Engineer: One proline in a loop of this target has a cluster of the binder's hydrophobic side chains gathered around it. The target is a nuclear transport factor 2 family protein from Actinomycetota, possibly a single domain of it, and the binder is a 64-residue minibinder.

Target sequence: MGLETLQVHHRHPDSRWSTERSERARVAPVPTLPDGLSDHPARAASIASMTAVEAGNREEWLALFADDAVVQDPIGVSPLDPTGFGHRGKDAIASFYDSVIAPNVVRFAVRESWEAGVEVANVGRITTTMPDGTVVHTDGVFTYRLDDEGKVAALRAYWSIDRLTFG

Starting binder: MTKKEERLKDYLKLFFNLSKYYLNQFERIKEKGSSEEAFKELAFEFIQFLRIMEKIFEKVEKED

Co-folded model of the target and the binder:
């Protein structure tokens, strides 16, 4: 509890800091989730993924993926994946993160989460705020499948560019 | 201003934000002196991106 915990617990609190809700107990934003979600490995991985993205933790996010993982976000041919091949392997997934995620402020709101086998499907909204102030809302289903080692083998997202909303 | 005009403006902003990725990638290829194959692959992806965005603008323009 000494000085080494100050950043985590704000160990020199006074009455002023104790009212600063944005700094209490957390160093990064967290996704909005429904109450009462059960423990499940794929759901936990999806929450870790969304948490890392909201916090801007590039290395934590990349570490969640298997070496041969795929990200399809969205699934199919799109401006983010013009061949529809998918972002396959750590290098391609890192490139996707650096180009699509890292420049922006991203917030997740999950309204339903359903697990099955080694997979989870999260129904919700991603809100992306770009450096120029453009706000984009992506409503859809976001699925995660784990491999035998507990790494994310596939992140697949059900949405399309022409159905985005803004503001 | 109409709802269609606002959507077109929004998709134009999105188009330019996504286009920055390709601008940066072409600049990196030029700096590194990358292979002809790497340049052709990036150019193919960019052409496909442009075609996809054109179709999206056409869809939005046709909305009621």
């Amino acid at each position: 509890m000494g000085l080494e915990t100050l950043q985590v617990h704000h160990r020199h609190p006074d009455s002023r800091w104790s009212t600063e809700r944005s700094e209490r107990a957390r160093v990064a934003p967290v996704p909005t989730l429904p109450d009462g979600l059960s423990d499940h490995p794929a759901r936990a991985a999806s929450i870790a993924s969304m948490t890392a993205v909201e916090a801007g933790n590039r290395e934590e996010w990349l570490a969640l993926f298997a070496d041969d993982a795929v990200v399809q976000d969205p699934i199919g041919v799109s401006p983010l994946d013009p061949t529809g091949f998918g972002h396959r392997g750590k290098d391609a997934i890192a490139s996707f993160y650096d180009s699509v995620i890292a420049p922006n402020v991203v917030r997740f709101a999950v309204r339903e989460s359903w697990e099955a086998g080694v997979e989870v499907a999260n129904v919700g909204r991603i809100t992306t705020t770009m450096p120029d102030g453009t706000v984009v809302h992506t409503d859809g289903v976001f699925t995660y499948r784990l491999d035998d080692e507990g790494k994310v083998a596939a992140l697949r997202a059900y949405w399309s560019i022409d159905r985005l909303t803004f503001g | 201003m109409t709802k269609k005009e606002e959507r077109l403006k929004d998709y134009l902003k999105l188009f330019f934000n996504l286009s920055k990725y390709y601008l940066n990638q072409f600049e990196r290829i030029k700096e590194k002196g990358s292979s002809e194959e790497a340049f052709k692959e990036l150019a193919f992806e960019f052409i496909q991106f442009l075609r996809i965005m054109e179709k999206i603008f056409e869809k939005v323009e046709k909305e009621d």

Analyst: That proline is P79. The binder's second helix covers it, while the first reaches the target's M130 and the loop from I161 to F166. All structures and binding effects here come from calculation rather than experiment.

Engineer: What does Q to M at position 25 of the binder do?

Analyst: Predicted affinity increases, and this variant becomes the parent. In the first helix, Q25 has no stable contact, whereas M25 grazes the target's S95 and S99. The binder's Y21 also gains packing against V100, so methionine may help a nonpolar patch settle against the target's helix.

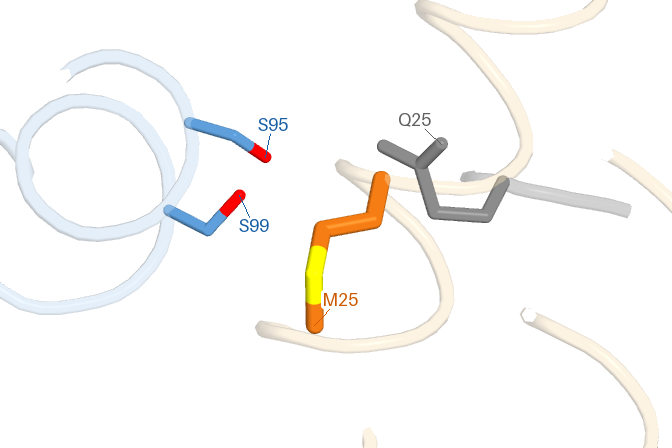
Q to M at position 25 near S95 and S99, with the old side chain gray, the new one orange and target residues blue. These views use one predicted model apiece and draw its polar contacts as dashes; the text counts only contacts that most of the models share.

Engineer: And K to E at position 40?

Analyst: Predicted affinity holds steady, so the parent stays. Neither side chain makes lasting contact with the target from this spot in the second helix, which probably explains why reversing the charge matters little.

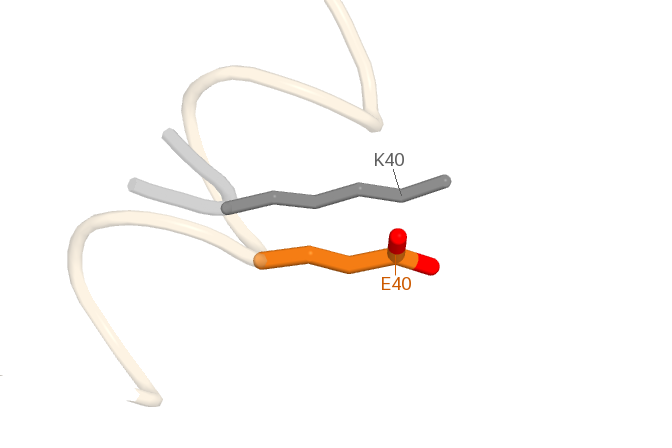
K to E at position 40, with no target residue near enough to draw.

Engineer: What about N to F at position 17 with Y to L at position 22?

Analyst: That variant underperforms badly in silico. The binder's N17 lies against M130 and hydrogen-bonds to D132. F17 keeps M130 and reaches V100, P103 and N104, but cannot make that bond. L22 gives up tyrosine's hydrogen bond to the P79 backbone and its packing on P82, and the binder's L14 loses I161. The added hydrophobic contact apparently cannot cover these losses, though either mutation could be responsible.

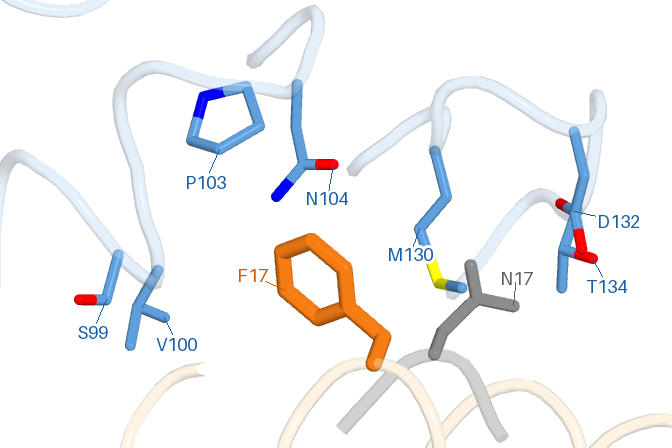
N to F at position 17, with target residues including V100, P103, N104, M130 and D132.

Engineer: How about Y to H at position 11 and F to L at position 49?

Analyst: Predicted affinity decreases sharply, and no reliable binding arrangement emerges. In the parent, Y11 hydrogen-bonds to the backbone of the target's I161 and D162 and packs against both and F166, while F49 rests on P79. Shrinking both aromatics may loosen both helices at once.

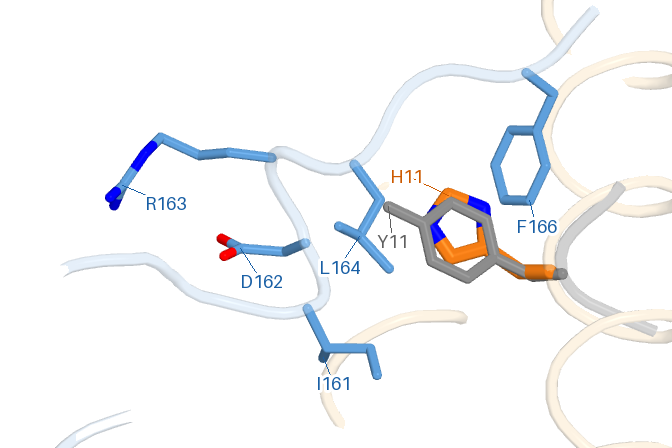
Y to H at position 11, beside the target's I161, D162, R163, L164 and F166.

Engineer: What follows from Y to Q at position 21 plus I to L at position 56?

Analyst: The variant is level with the parent in silico and is not kept. Q21 retains the target's S99 and adds P103, but loses V100 and a hydrogen bond to N104. L56 meets I161 as isoleucine does. The binder's K13 gains T134, while Y11 and Y22 each shed a backbone hydrogen bond and L14 leaves F166. The contacts don't explain why this costs so little.

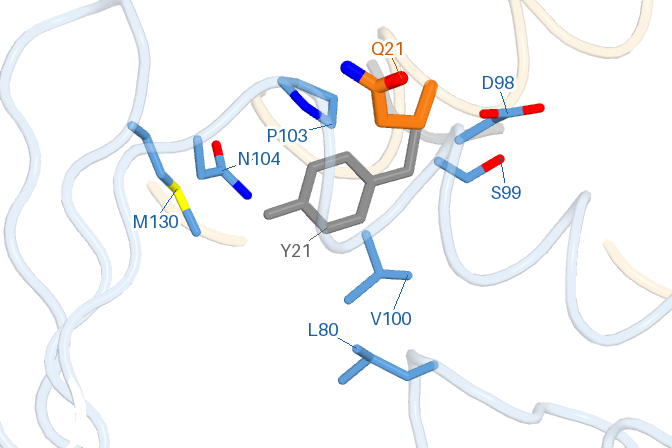
Y to Q at position 21, with target residues including S99, V100, P103 and N104.

Engineer: And F to D at position 44?

Analyst: Predicted affinity is essentially unchanged, and the parent stands. F44 leans on the target's T83, while aspartate finds no regular partner. The binder shifts, losing Y21's contact with V100 and Y22's bond to P79, so those interactions and the ring at 44 appear dispensable here.

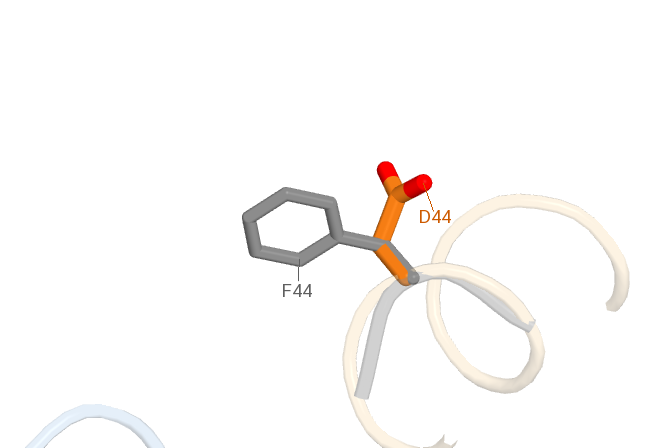
F to D at position 44, with the old binder overlaid on the new pose and no target residue close enough to show.

Engineer: What of L to I at position 14 with I to H at position 56?

Analyst: The pair underperforms in silico. The binder's L14 touches M130, I161 and F166, but I14 keeps only F166. H56 still meets I161 and adds packing and a hydrogen bond with D162, amid smaller changes elsewhere. Isoleucine's branch near the backbone may fit that hydrophobic cluster poorly, but the histidine could also contribute.

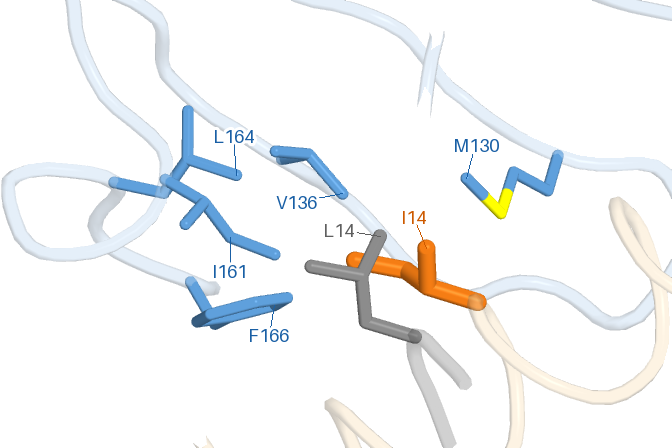
L to I at position 14, with target residues including M130, I161 and F166.

Engineer: Take D to S at position 10 and F to K at position 49.

Analyst: There is a large decrease in predicted affinity, with no dependable pose. The parent's D10 lies against the target's F166, and F49 against P79. A charged lysine is plausibly a poor partner for proline's nonpolar ring, although the serine's effect cannot be separated out.

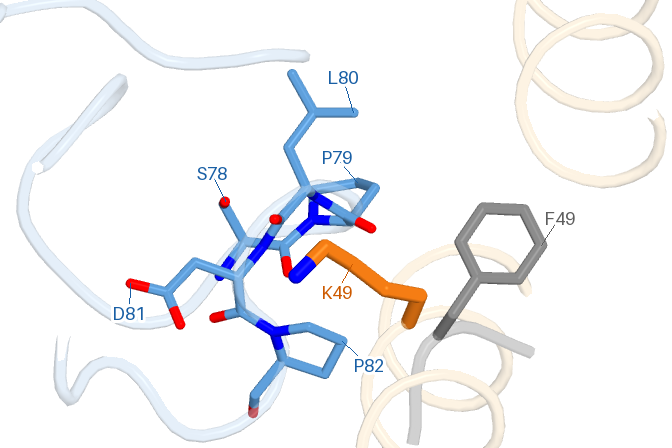
F to K at position 49 near S78, P79, L80, D81 and P82, with the variant overlaid on the earlier design's pose.

Engineer: What about R to K at position 28?

Analyst: It ties with the parent in silico and is left behind. The binder's R28 only brushes S95, D98 and S99, and lysine brushes D98 alone. Keeping the charge at such a marginal contact would be expected to change little.

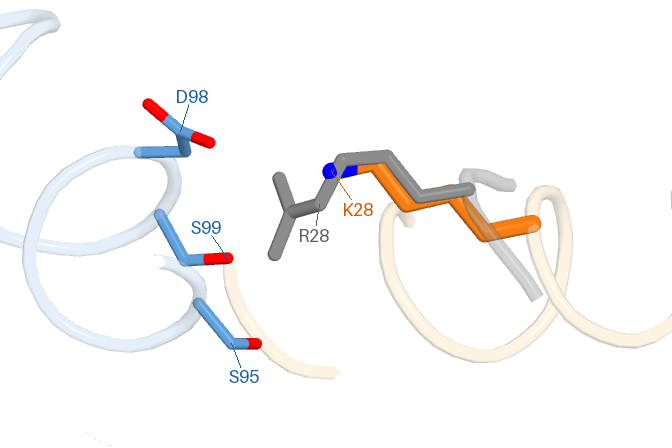
R to K at position 28, near the target's S95, D98 and S99.

Engineer: And D to N at position 10?

Analyst: Predicted affinity stays about the same, as does the parent. The similarly shaped asparagine packs against the target's F166 as aspartate does, suggesting the negative charge is unnecessary.

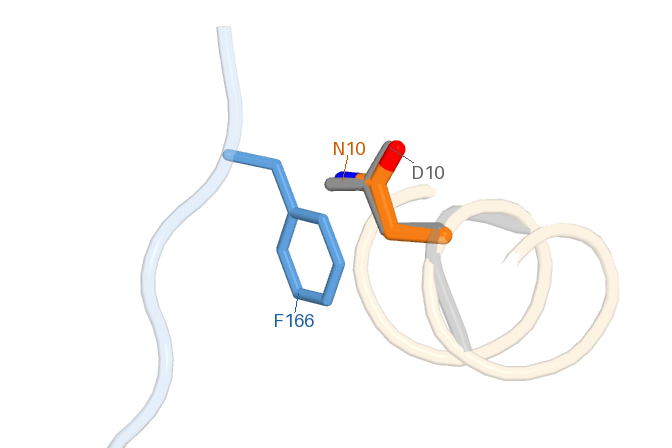
D to N at position 10, beside the target's F166.

Engineer: How does K to W at position 59 fare?

Analyst: It performs comparably in silico, so lysine remains. The binder's K59 forms a salt bridge with D162, and tryptophan packs against that residue instead. Either the packing compensates or the bridge is worth little.

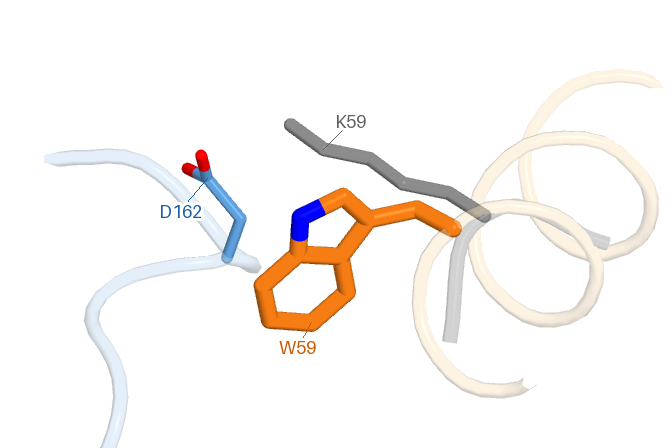
K to W at position 59, beside the target's D162.

Engineer: What about Q to L at position 48 with I to L at position 52?

Analyst: This variant outperforms the parent in silico and replaces it. Q48 only skims the target's P82, whereas L48 packs against it. L52 covers V77, S78, P79 and P82 just as isoleucine does. A nonpolar side chain against P82 is a plausible source of the gain, but neither mutation is tested alone.

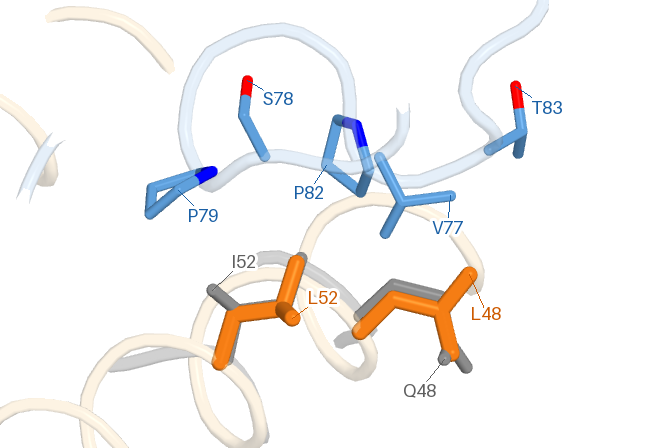
Q to L at position 48 and I to L at position 52, with the target's V77, S78, P79, P82 and T83.

Engineer: And K to R at position 13 plus M to E at position 53?

Analyst: Predicted affinity decreases. R13 meets the target's T134 more fully than lysine does, and E53 still touches P79, but puts a carboxylate where methionine offers a nonpolar surface. Despite new contacts with L164 and D162, the binder's L14 loses I161, Y21 loses L80 and Y22 loses its bond to P79. Charge beside the proline is a possible cause.

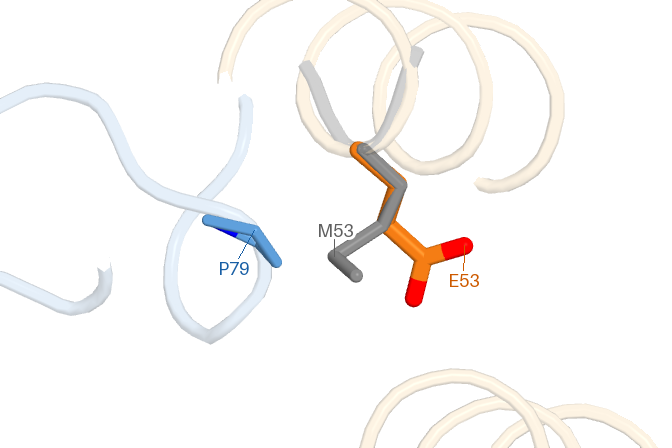
M to E at position 53, beside the target's P79.

Engineer: What happens with Y to H at position 11 and K to F at position 13?

Analyst: It underperforms in silico by a wide margin. H11 keeps only the target's F166, losing the packing and backbone hydrogen bonds at I161 and D162. F13 grazes T134, much like lysine. Both variants with H11 fare very poorly, which suggests tyrosine's reach and hydroxyl matter, though each carries a second mutation.

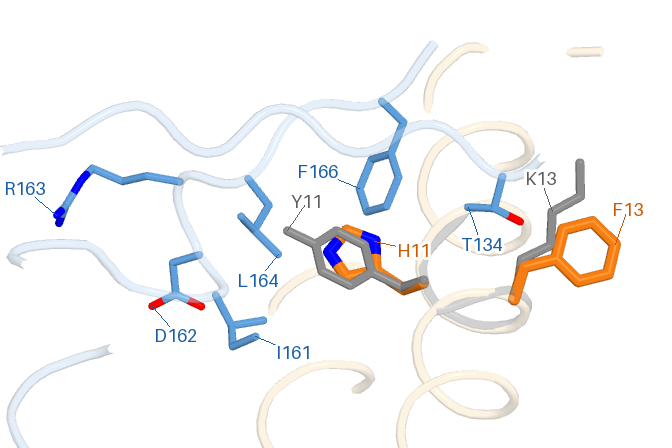
Y to H at position 11 and K to F at position 13, with target residues including T134, I161, D162 and F166.

Engineer: How about E to Y at position 45 and L to N at position 52?

Analyst: Together they bring a decrease in predicted affinity. E45 lightly touches the target's P82 and T83, while Y45 packs against T83. N52 gains a hydrogen bond to the S78 backbone and keeps P79, but loses V77 and P82. The binder's Y22 loses P82 too. The new bond may be a poor trade for nonpolar coverage of this loop.

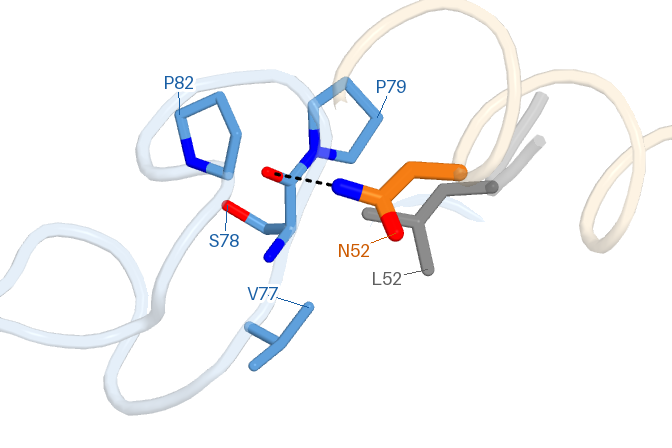
L to N at position 52, with the target's V77, S78, P79 and P82.

Engineer: And D to V at position 10 with K to Y at position 59?

Analyst: Predicted affinity decreases steeply, and the binder cannot be placed with confidence. The mutations replace D10 against the target's F166 and remove K59's salt bridge to D162. Since tryptophan is tolerated at 59, losing the bridge is unlikely to be the whole reason. Valine's branching may suit the helix poorly, but that is conjecture.

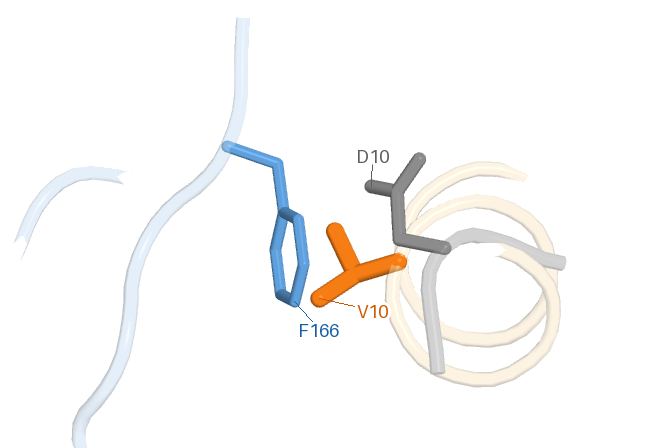
D to V at position 10 beside F166, with the variant overlaid on the earlier design's pose.

Engineer: What about Y to M at position 21 with L to I at position 52?

Analyst: The variant outperforms in silico and becomes the parent. M21 keeps tyrosine's packing against the target's L80, S99 and V100 without the hydrogen bond to N104. The restored I52 covers the same residues as leucine. The binder's R7 gains a bond to the L164 backbone and L48 reaches T83, while Y22 leaves P82. Flexible methionine may fit more comfortably, but the credit cannot be divided.

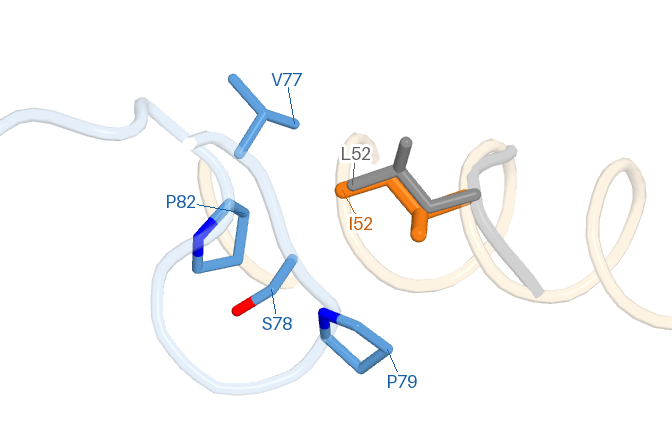
L to I at position 52, with the target's V77, S78, P79 and P82.

Engineer: And F to M at position 49 with L to V at position 50?

Analyst: Predicted affinity hardly moves, so the parent is retained. M49 rests on the target's P79 as phenylalanine does, and neither residue at 50 engages the target steadily. Elsewhere, some packing is gained and some lost. An aromatic ring at 49 therefore seems optional.

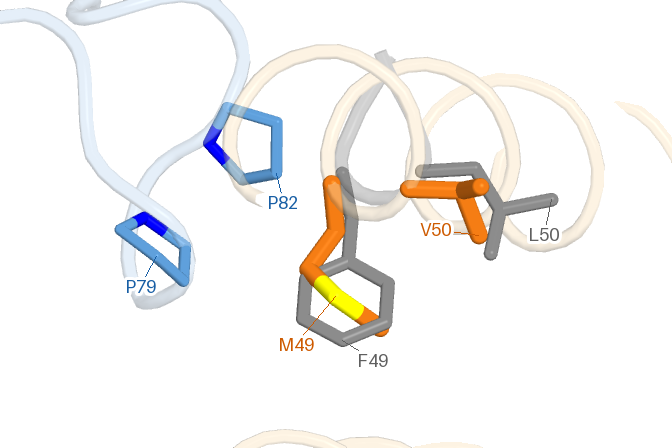
F to M at position 49 and L to V at position 50, with the target's P79 and P82.

Engineer: Which design is best overall?

Analyst: The one carrying Y to M at position 21, Q to M at position 25 and Q to L at position 48, with isoleucine back at 52. It far outperforms the start in silico, and its interface is modelled with confidence.

Final binder: MTKKEERLKDYLKLFFNLSKMYLNMFERIKEKGSSEEAFKELAFEFILFLRIMEKIFEKVEKED

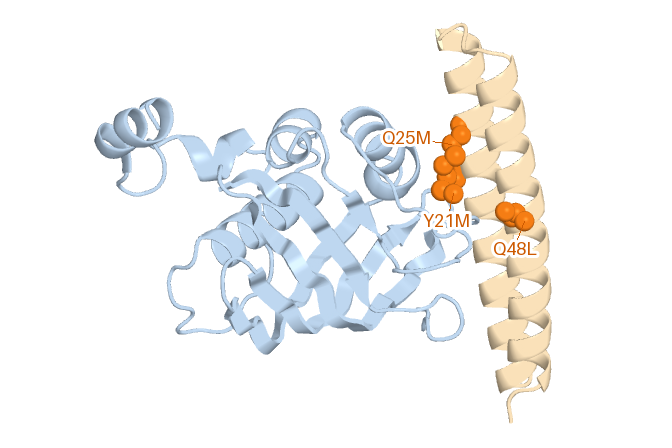
The final complex, with the target pale blue, the binder pale orange and side chains that differ from the start as orange spheres.

Engineer: So what does this target want from a binder?

Analyst: The predictions favor nonpolar coverage of the target's loop around P79 and P82: leucine at binder position 48, phenylalanine or methionine at 49, isoleucine or leucine at 52, methionine at 53 and an aliphatic residue at 56. They also favor methionines at 21 and 25, facing the target's helix around S99.

Along the rest of the first helix, they favor keeping R7 and Y11 bonded to the backbone of the target's I161 to L164 stretch, L14 against M130, I161 and F166, and N17 bonded to D132. Binder position 10 accepts aspartate or asparagine, and 28, 40, 44 and 59 tolerate some change.

They disfavor histidine at 11, charge at 49 or 53, asparagine at 52, and replacing N17 and Y22 together with hydrophobic residues. Those cautions all come from paired mutations, so the blame on any single residue remains an inference.